# Designing a minibinder against a Gracilibacillus DUF2524 protein

The target is a DUF2524 family protein from Gracilibacillus.

Target sequence: MTTRESLEHLLAEGNQIIEQAEEQLQMSNRNHFHMNEDYTNAHLELEQLSEDIDRMMRSANHQQKEQLHRFQLVVREKLNDMILDEVDVTRFE

Starting binder: SPMTPEEILEDAARRIAAQNGVEGFEVDPGEDLEATVRDLADKSPGELGRSLRRLAEFVRAFQ

Folding the sequences together gives this model.
């Protein structure tokens, strides 16, 4: 069952995770294919966030599902960006 | 031994597809990876389609 409080917590924590991932992507671009433990952890946390969104979606009402779906699109875009960044780094090694 | 570039690109396609709810991505017999990725991209709206098209460009660059 999805409560208002649990949704608000997921969105707040999720925004922090998204910001962390964006920072690592920017550092990777600035440092020319730099991938370290912080980058890897940010990617893993973003993957866990995506799974958490999927789980909450199953117990959410219609209005909550709409909020979670919009959030999920942002998360998925960041995950795809990180996957493509990893491909780009590998190509130059 | 490390993965080949094609193996890396195929894995990326599978991961991107799975992140967007598309399971079981694989390259059909007689098809190449770029064609398979572009086919999925053409059928995919929004960020999935955009990401897959970007991946297809990487595949083309490696071929």
């Amino acid at each position: 069952m999805t409560t208002r409080e649990s949704l608000e917590h997921l969105l707040a924590e999720g925004n922090q995770i998204i910001e962390q991932a964006e920072e690592q992507l920017q550092m990777s671009n600035r440092n020319h294919f730099h991938m370290n433990e912080d980058y890897t952890n940010a990617h893993l946390e973003l993957e866990q966030l995506s799974e958490d969104i999927d789980r909450m979606m199953r117990s959410a009402n219609h209005q909550q599902k709409e909020q979670l779906h919009r959030f999920q699109l942002v998360v998925r875009e960041k995950l795809n960006d990180m996957i493509l960044d990893e491909v780009d780094v590998t190509r130059f090694e | 031994s490390p993965m080949t570039p094609e193996e890396i690109l195929e894995d990326a396609a599978r991961r991107i597809a799975a992140q967007n709810g598309v399971e079981g991505f694989e390259v059909d017999p007689g098809e190449d990876l770029e064609a398979t990725v572009r086919d999925l991209a053409d059928k995919s709206p929004g960020e999935l389609g955009r990401s897959l098209r970007r991946l297809a460009e990487f595949v083309r660059a490696f071929q």

All structures and changes in binding described here come from computation, not experiment.

## 1. Phe58Met

Phe58, on binder helix 3, rests against the target's Leu84, Val87 and Asp88. With methionine there, predicted affinity rises, and this variant becomes the parent, the design on which further edits are made. Met58 touches the same three residues, so its flexible side chain may simply fit them better than a rigid ring.

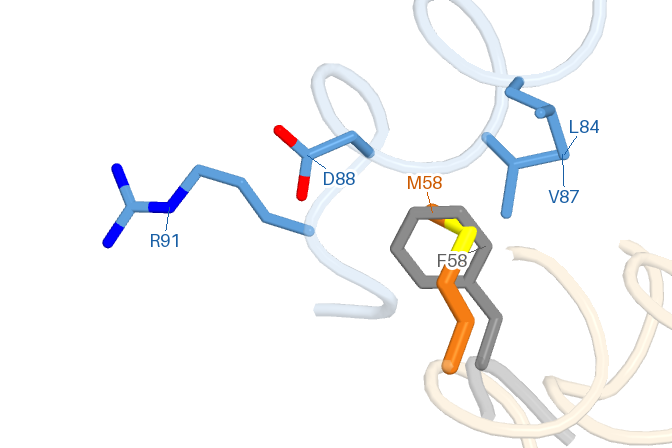
Phe58Met beside target Leu84, Val87, Asp88 and Arg91, with the old side chain gray, the new one orange and target residues blue. The close-ups each come from a single predicted structure, whose polar contacts are dashed; the discussion ignores those that don't recur across predictions.

## 2. Ile16Lys

On binder helix 1, Ile16 lies against target Asn80, Ile83 and Leu84. The lysine variant is expected to be a much weaker binder. It cannot be placed reliably on the target, probably because this largely nonpolar site would bury its charge.

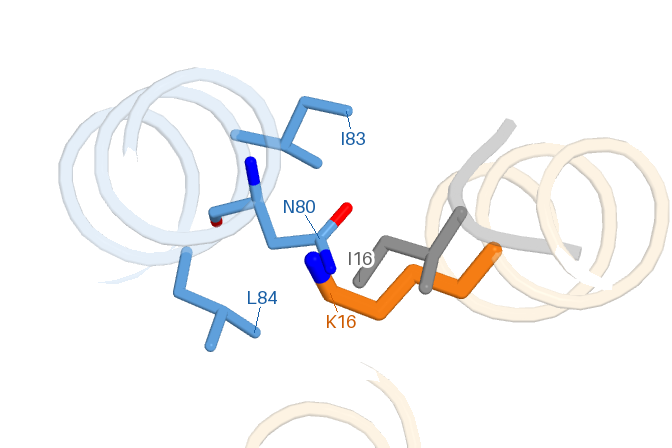
Ile16Lys laid onto the parent's pose, near target Asn80, Ile83 and Leu84.

## 3. Gln19Asp/Ser51Thr

Binder Gln19 and Ser51 both hydrogen-bond to target Asn80, and Gln19 also touches target Leu79. Predicted affinity falls. Asp19 makes a backbone hydrogen bond with target Arg76 and Thr51 meets target Asn80 and Leu84, while binder Met58 loses Leu84. Both hydrogen bonds to Asn80 are gone, a plausible cost, though neither edit can be blamed alone.

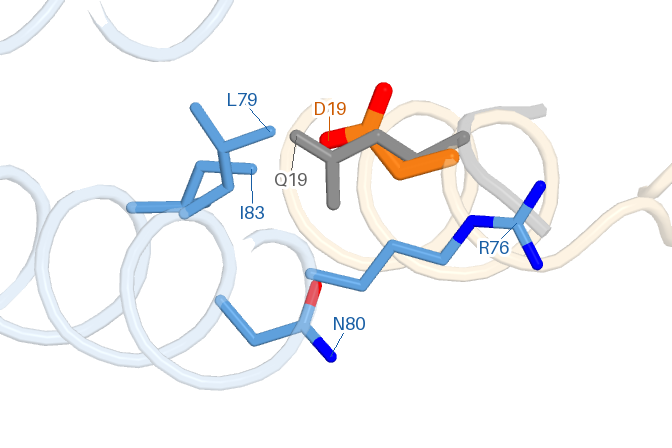
Gln19Asp with target Arg76, Leu79, Asn80 and Ile83.

## 4. Ile8Leu/Ile16Trp

Binder Ile8 only grazes target Val87 and Thr90, whereas Ile16 sits against target Asn80, Ile83 and Leu84. The pair of edits lowers predicted affinity sharply, and no dependable pose emerges. Tryptophan may be too bulky for position 16, although its effect is not separated from that of Leu8.

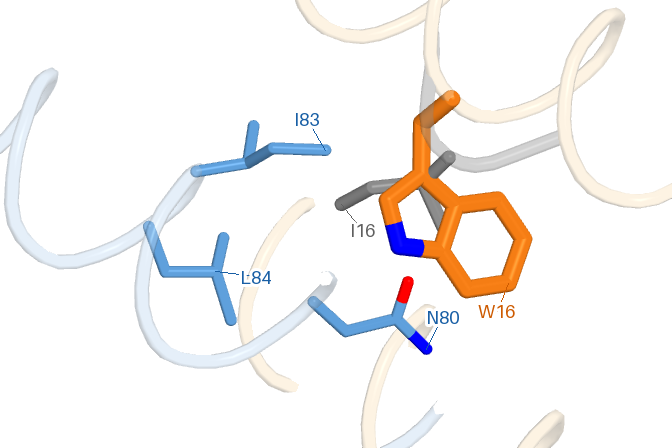
Ile16Trp laid onto the parent's pose, near target Asn80, Ile83 and Leu84.

## 5. Arg15Lys/Leu55Tyr

Binder Arg15 touches target Ile83 and forms a salt bridge with Glu86, while binder Leu55 contacts target Leu84. A far weaker binder is expected, and its placement is uncertain. Tyrosine might crowd Leu84, or the shorter lysine might reach Glu86 less well.

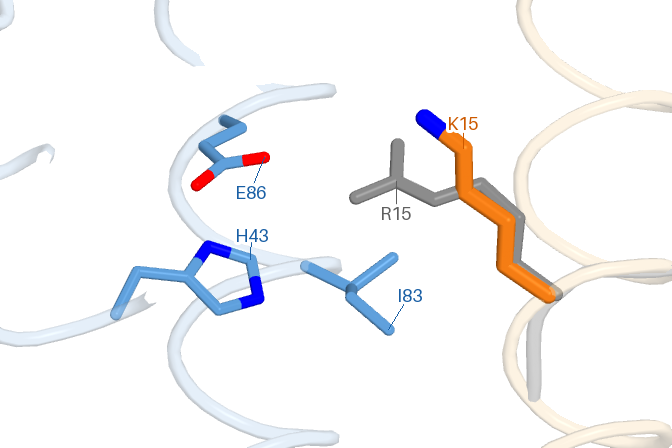
Arg15Lys with target His43, Ile83 and Glu86.

## 6. Ala12Leu

The binder's small Ala12 lightly brushes target Ile83 and Val87. Predicted affinity falls steeply with leucine, leaving no trustworthy pose. A light contact need not mean spare room: alanine probably lets the helices approach more closely than leucine can.

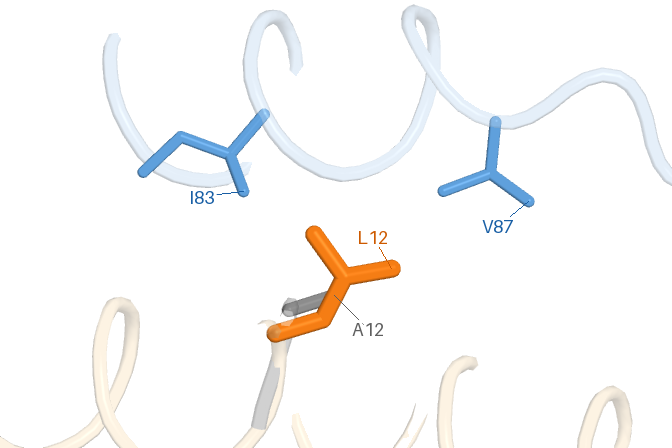
Ala12Leu beside target Ile83 and Val87.

## 7. Ile8Phe/Arg15His

In the parent, Ile8 skims target Val87 and Thr90, and Arg15 engages target Ile83 and Glu86. This variant is expected to bind more weakly. Phe8 spreads over target Glu86, Val87, Thr90 and Phe92, and binder Leu55 gains Val87. His15 keeps Ile83 but lacks the salt bridge, a loss that may outweigh the added packing.

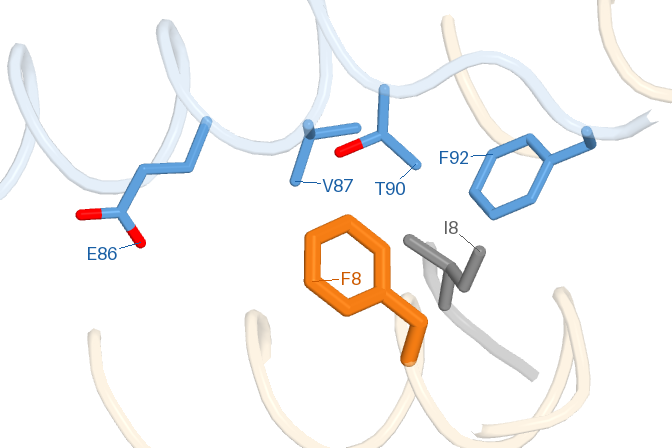
Ile8Phe among target Glu86, Val87, Thr90 and Phe92.

## 8. Ile8Glu

Here binder Ile8, with its slight contacts to target Val87 and Thr90, changes alone. Predicted affinity holds about level, and the parent stays. Glu8 hydrogen-bonds to Thr90, but at the interface edge such a bond may do little more than replace one to water.

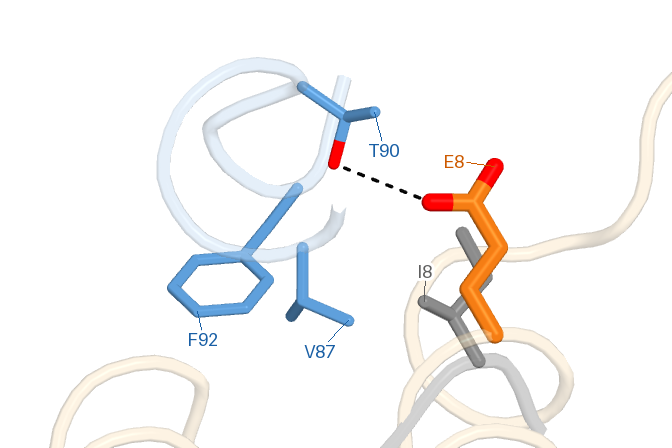
Ile8Glu near target Val87, Thr90 and Phe92.

## 9. Glu47Ser/Phe62Val

Binder Glu47 lies against target Glu77, bringing like charges together, and binder Phe62 hardly reaches target Arg91. Predicted affinity rises, and both edits join Met58 in the parent. Ser47 still touches Glu77, and Val62 meets target Phe92. Elsewhere in the binder, Asn20 gains a hydrogen bond to target Asn80 and Met58 loses target Val87. Relief of charge repulsion is a likely reason, but neither edit is tested alone.

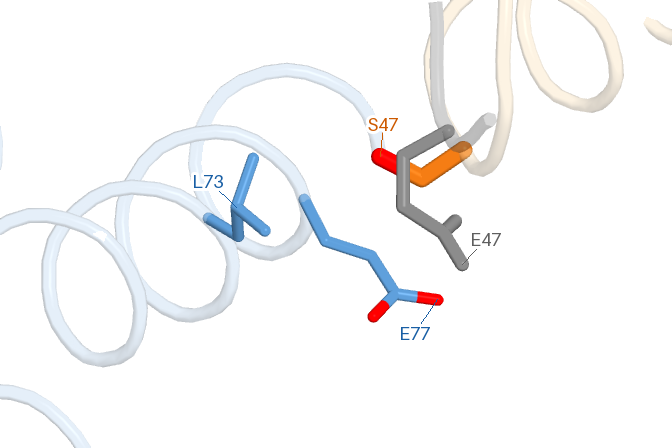
Glu47Ser with target Leu73 and Glu77.

## 10. Ile16Val/Arg54Asn

The parent's Ile16 contacts target Ile83 and Leu84, and its Arg54 touches Leu84 while forming a salt bridge with target Asp81. Shortening both gives a weaker predicted binder. Val16 retains only Ile83, and Asn54 loses the bridge and scarcely reaches Leu84. Thinner cover over Leu84, the missing charge pair or both could be responsible.

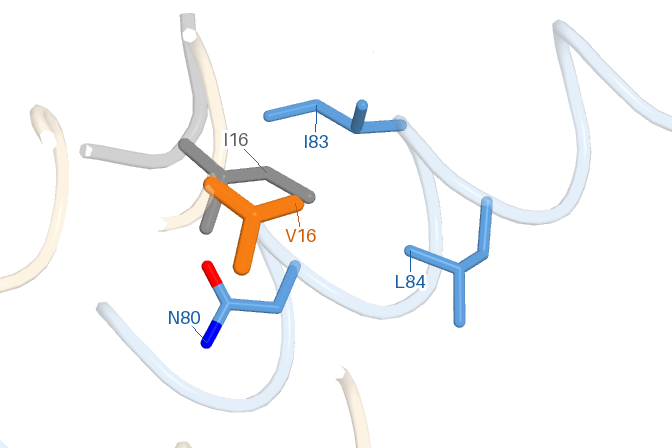
Ile16Val beside target Asn80, Ile83 and Leu84.

## 11. Asn20Tyr/Val62Met

Binder Asn20 hydrogen-bonds to target Asn80, and binder Val62 leans on target Phe92. The variant is expected to be a stronger binder, so both edits are carried forward. Tyr20 keeps the bond to Asn80 and adds packing against target Arg76, while Met62 has no lasting target contact. This suggests the ring helps, without isolating it.

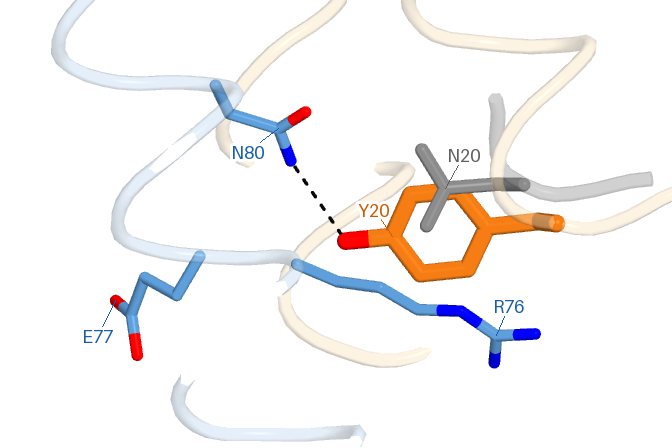
Asn20Tyr with target Arg76, Glu77 and Asn80.

## 12. Leu55Ile/Met58Phe

In this parent, Leu55 touches target Leu84, and Met58 covers target Leu84, Val87 and Asp88. Predicted affinity falls a long way. Ile55 keeps its contact, but Phe58 misses Leu84, and binder Arg54 loses its bridge to target Asp81. The result agrees with the preference for methionine in trial 1, and the β-branched isoleucine may also disturb helix 3's fit.

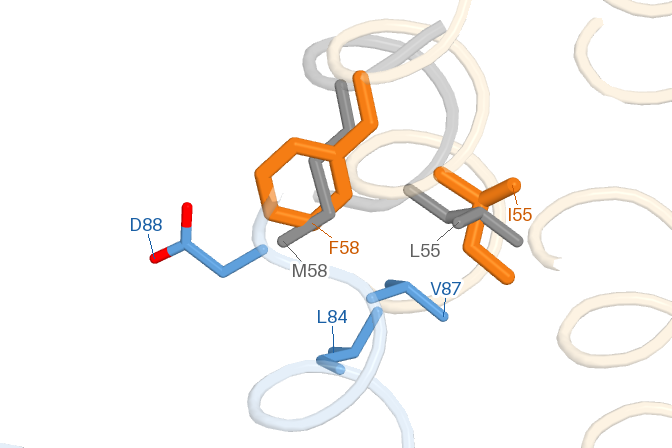
Met58Phe and Leu55Ile against target Leu84, Val87 and Asp88.

## 13. Arg54Pro/Ala61Glu

Binder Arg54 engages target Asp81 and Leu84, whereas binder Ala61 has no consistent target partner. Together the edits lower predicted affinity. Glu61 forms a salt bridge with target Arg91, which binder Met58 now touches too, but Pro54 loses Asp81 and only grazes Leu84. Those losses, with proline's tendency to distort a helix, probably exceed the gains.

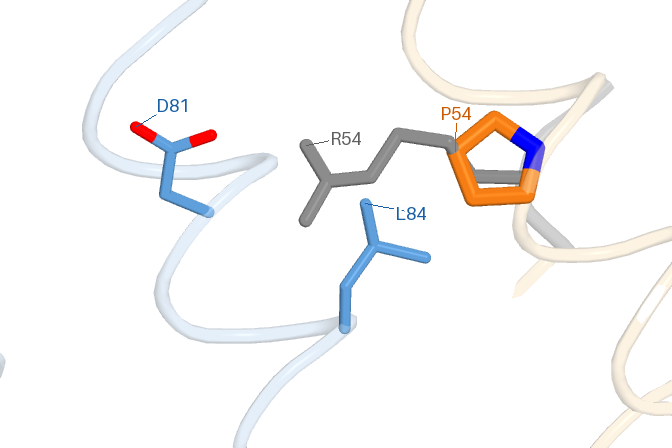
Arg54Pro near target Asp81 and Leu84.

## 14. Ala12Val/Ser47Tyr

The parent's Ala12 sits against target Val87, and its Ser47 against target Glu77. Enlarging both is expected to give a much weaker binder. With no reliable pose, contacts cannot explain why. Crowding at position 12 would fit trial 6, though Tyr47 could also clash.

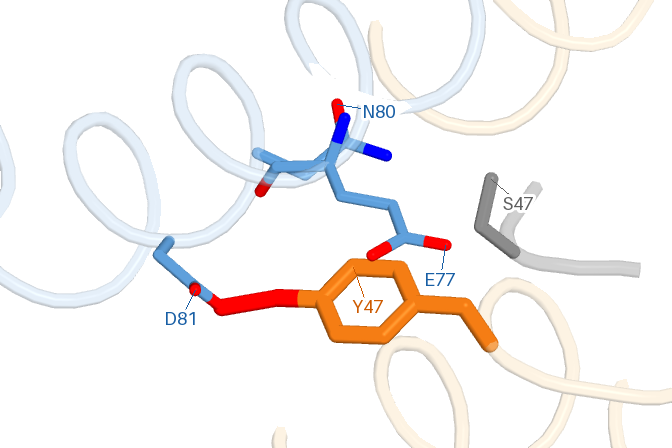
Ser47Tyr with target Glu77, Asn80 and Asp81.

## 15. Tyr20Asn

Binder Tyr20 lies along target Arg76 and hydrogen-bonds to Asn80. When it reverts to asparagine, predicted affinity falls. Asn20 makes only faint contact with either residue, so tyrosine's longer reach appears useful in this parent.

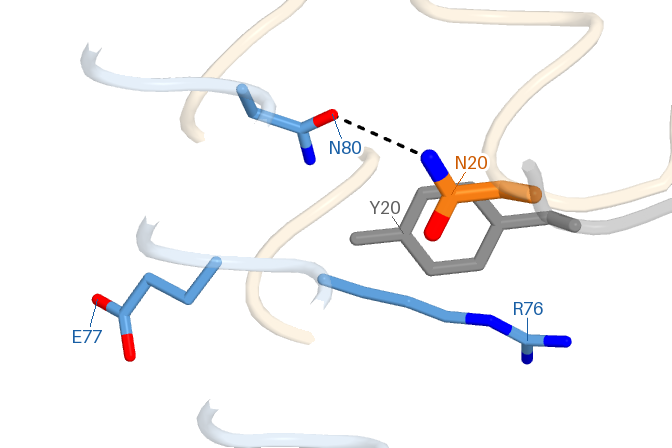
Tyr20Asn beside target Arg76, Glu77 and Asn80.

## 16. Gln19Val/Tyr20Asn

The same reversion now accompanies an edit to binder Gln19, which touches target Leu79, hydrogen-bonds to Asn80 and makes a backbone hydrogen bond with Arg76. Predicted affinity rises, and both edits are kept. Val19 retains the backbone bond and nestles against Arg76 and Leu79, while Asn20 now makes both contacts that Tyr20 had. Elsewhere, binder Ile16 loses its packing with Asn80, Ser51 its hydrogen bond to Asn80, and Arg50 its salt bridge to target Glu77.

Only Val19 distinguishes this variant from trial 15, so it earns the credit. Its compact nonpolar side chain may suit Leu79 and bring Asn20 within reach of the target. Val19 with Tyr20 is untested.

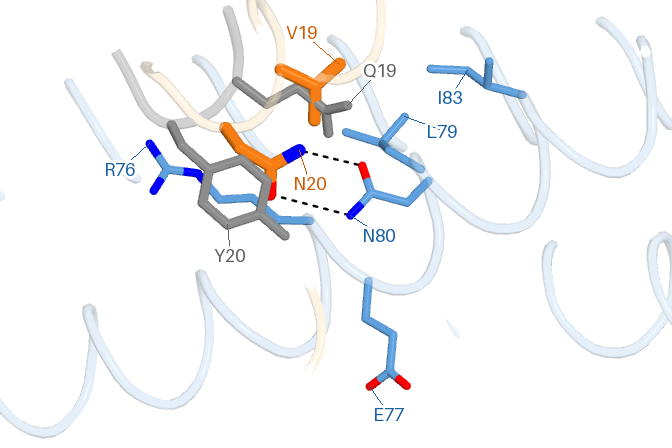
Gln19Val and Tyr20Asn with target Arg76, Glu77, Leu79, Asn80 and Ile83.

## What this target wants from a binder

The best design comes from trial 16 and is expected to be a far stronger binder than the start. It carries Gln19Val/Glu47Ser/Phe58Met/Phe62Met.

Final binder: SPMTPEEILEDAARRIAAVNGVEGFEVDPGEDLEATVRDLADKSPGSLGRSLRRLAEMVRAMQ

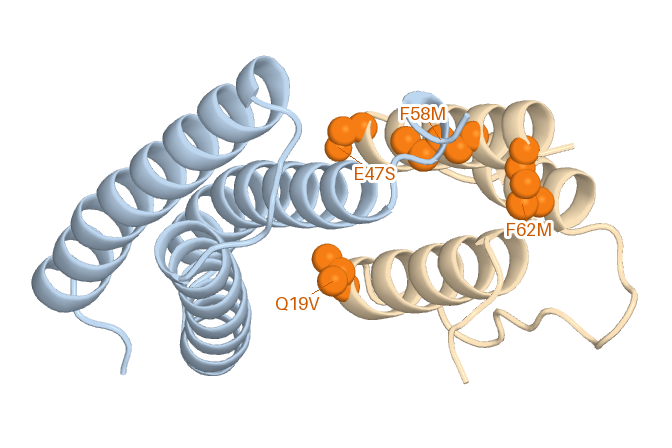
The final complex, with the target pale blue, the binder pale orange and side chains that differ from the start as orange spheres.

The predictions favor closely fitted nonpolar side chains along the target's helical stripe of Leu79, Ile83, Leu84 and Val87. On the binder, that means small Ala12, branched Ile16 and Val19, Leu55, and flexible Met58 in preference to a ring.

Around this core, they favor keeping binder Arg15 opposite target Glu86, a hydrogen bond from position 20 to target Asn80, and a small neutral residue at 47 facing target Glu77. Binder Arg54 also seems worth keeping, although in the final model it packs against Leu84 without the bridge to target Asp81. Binder positions 8 and 62 appear more tolerant. Several of these preferences rest on paired edits and are less certain.

The predictions argue against bulk at binder position 12, charge or bulk at 16, an acid at 47 and proline within helix 3. They also discourage trading established salt bridges for extra contacts at the rim.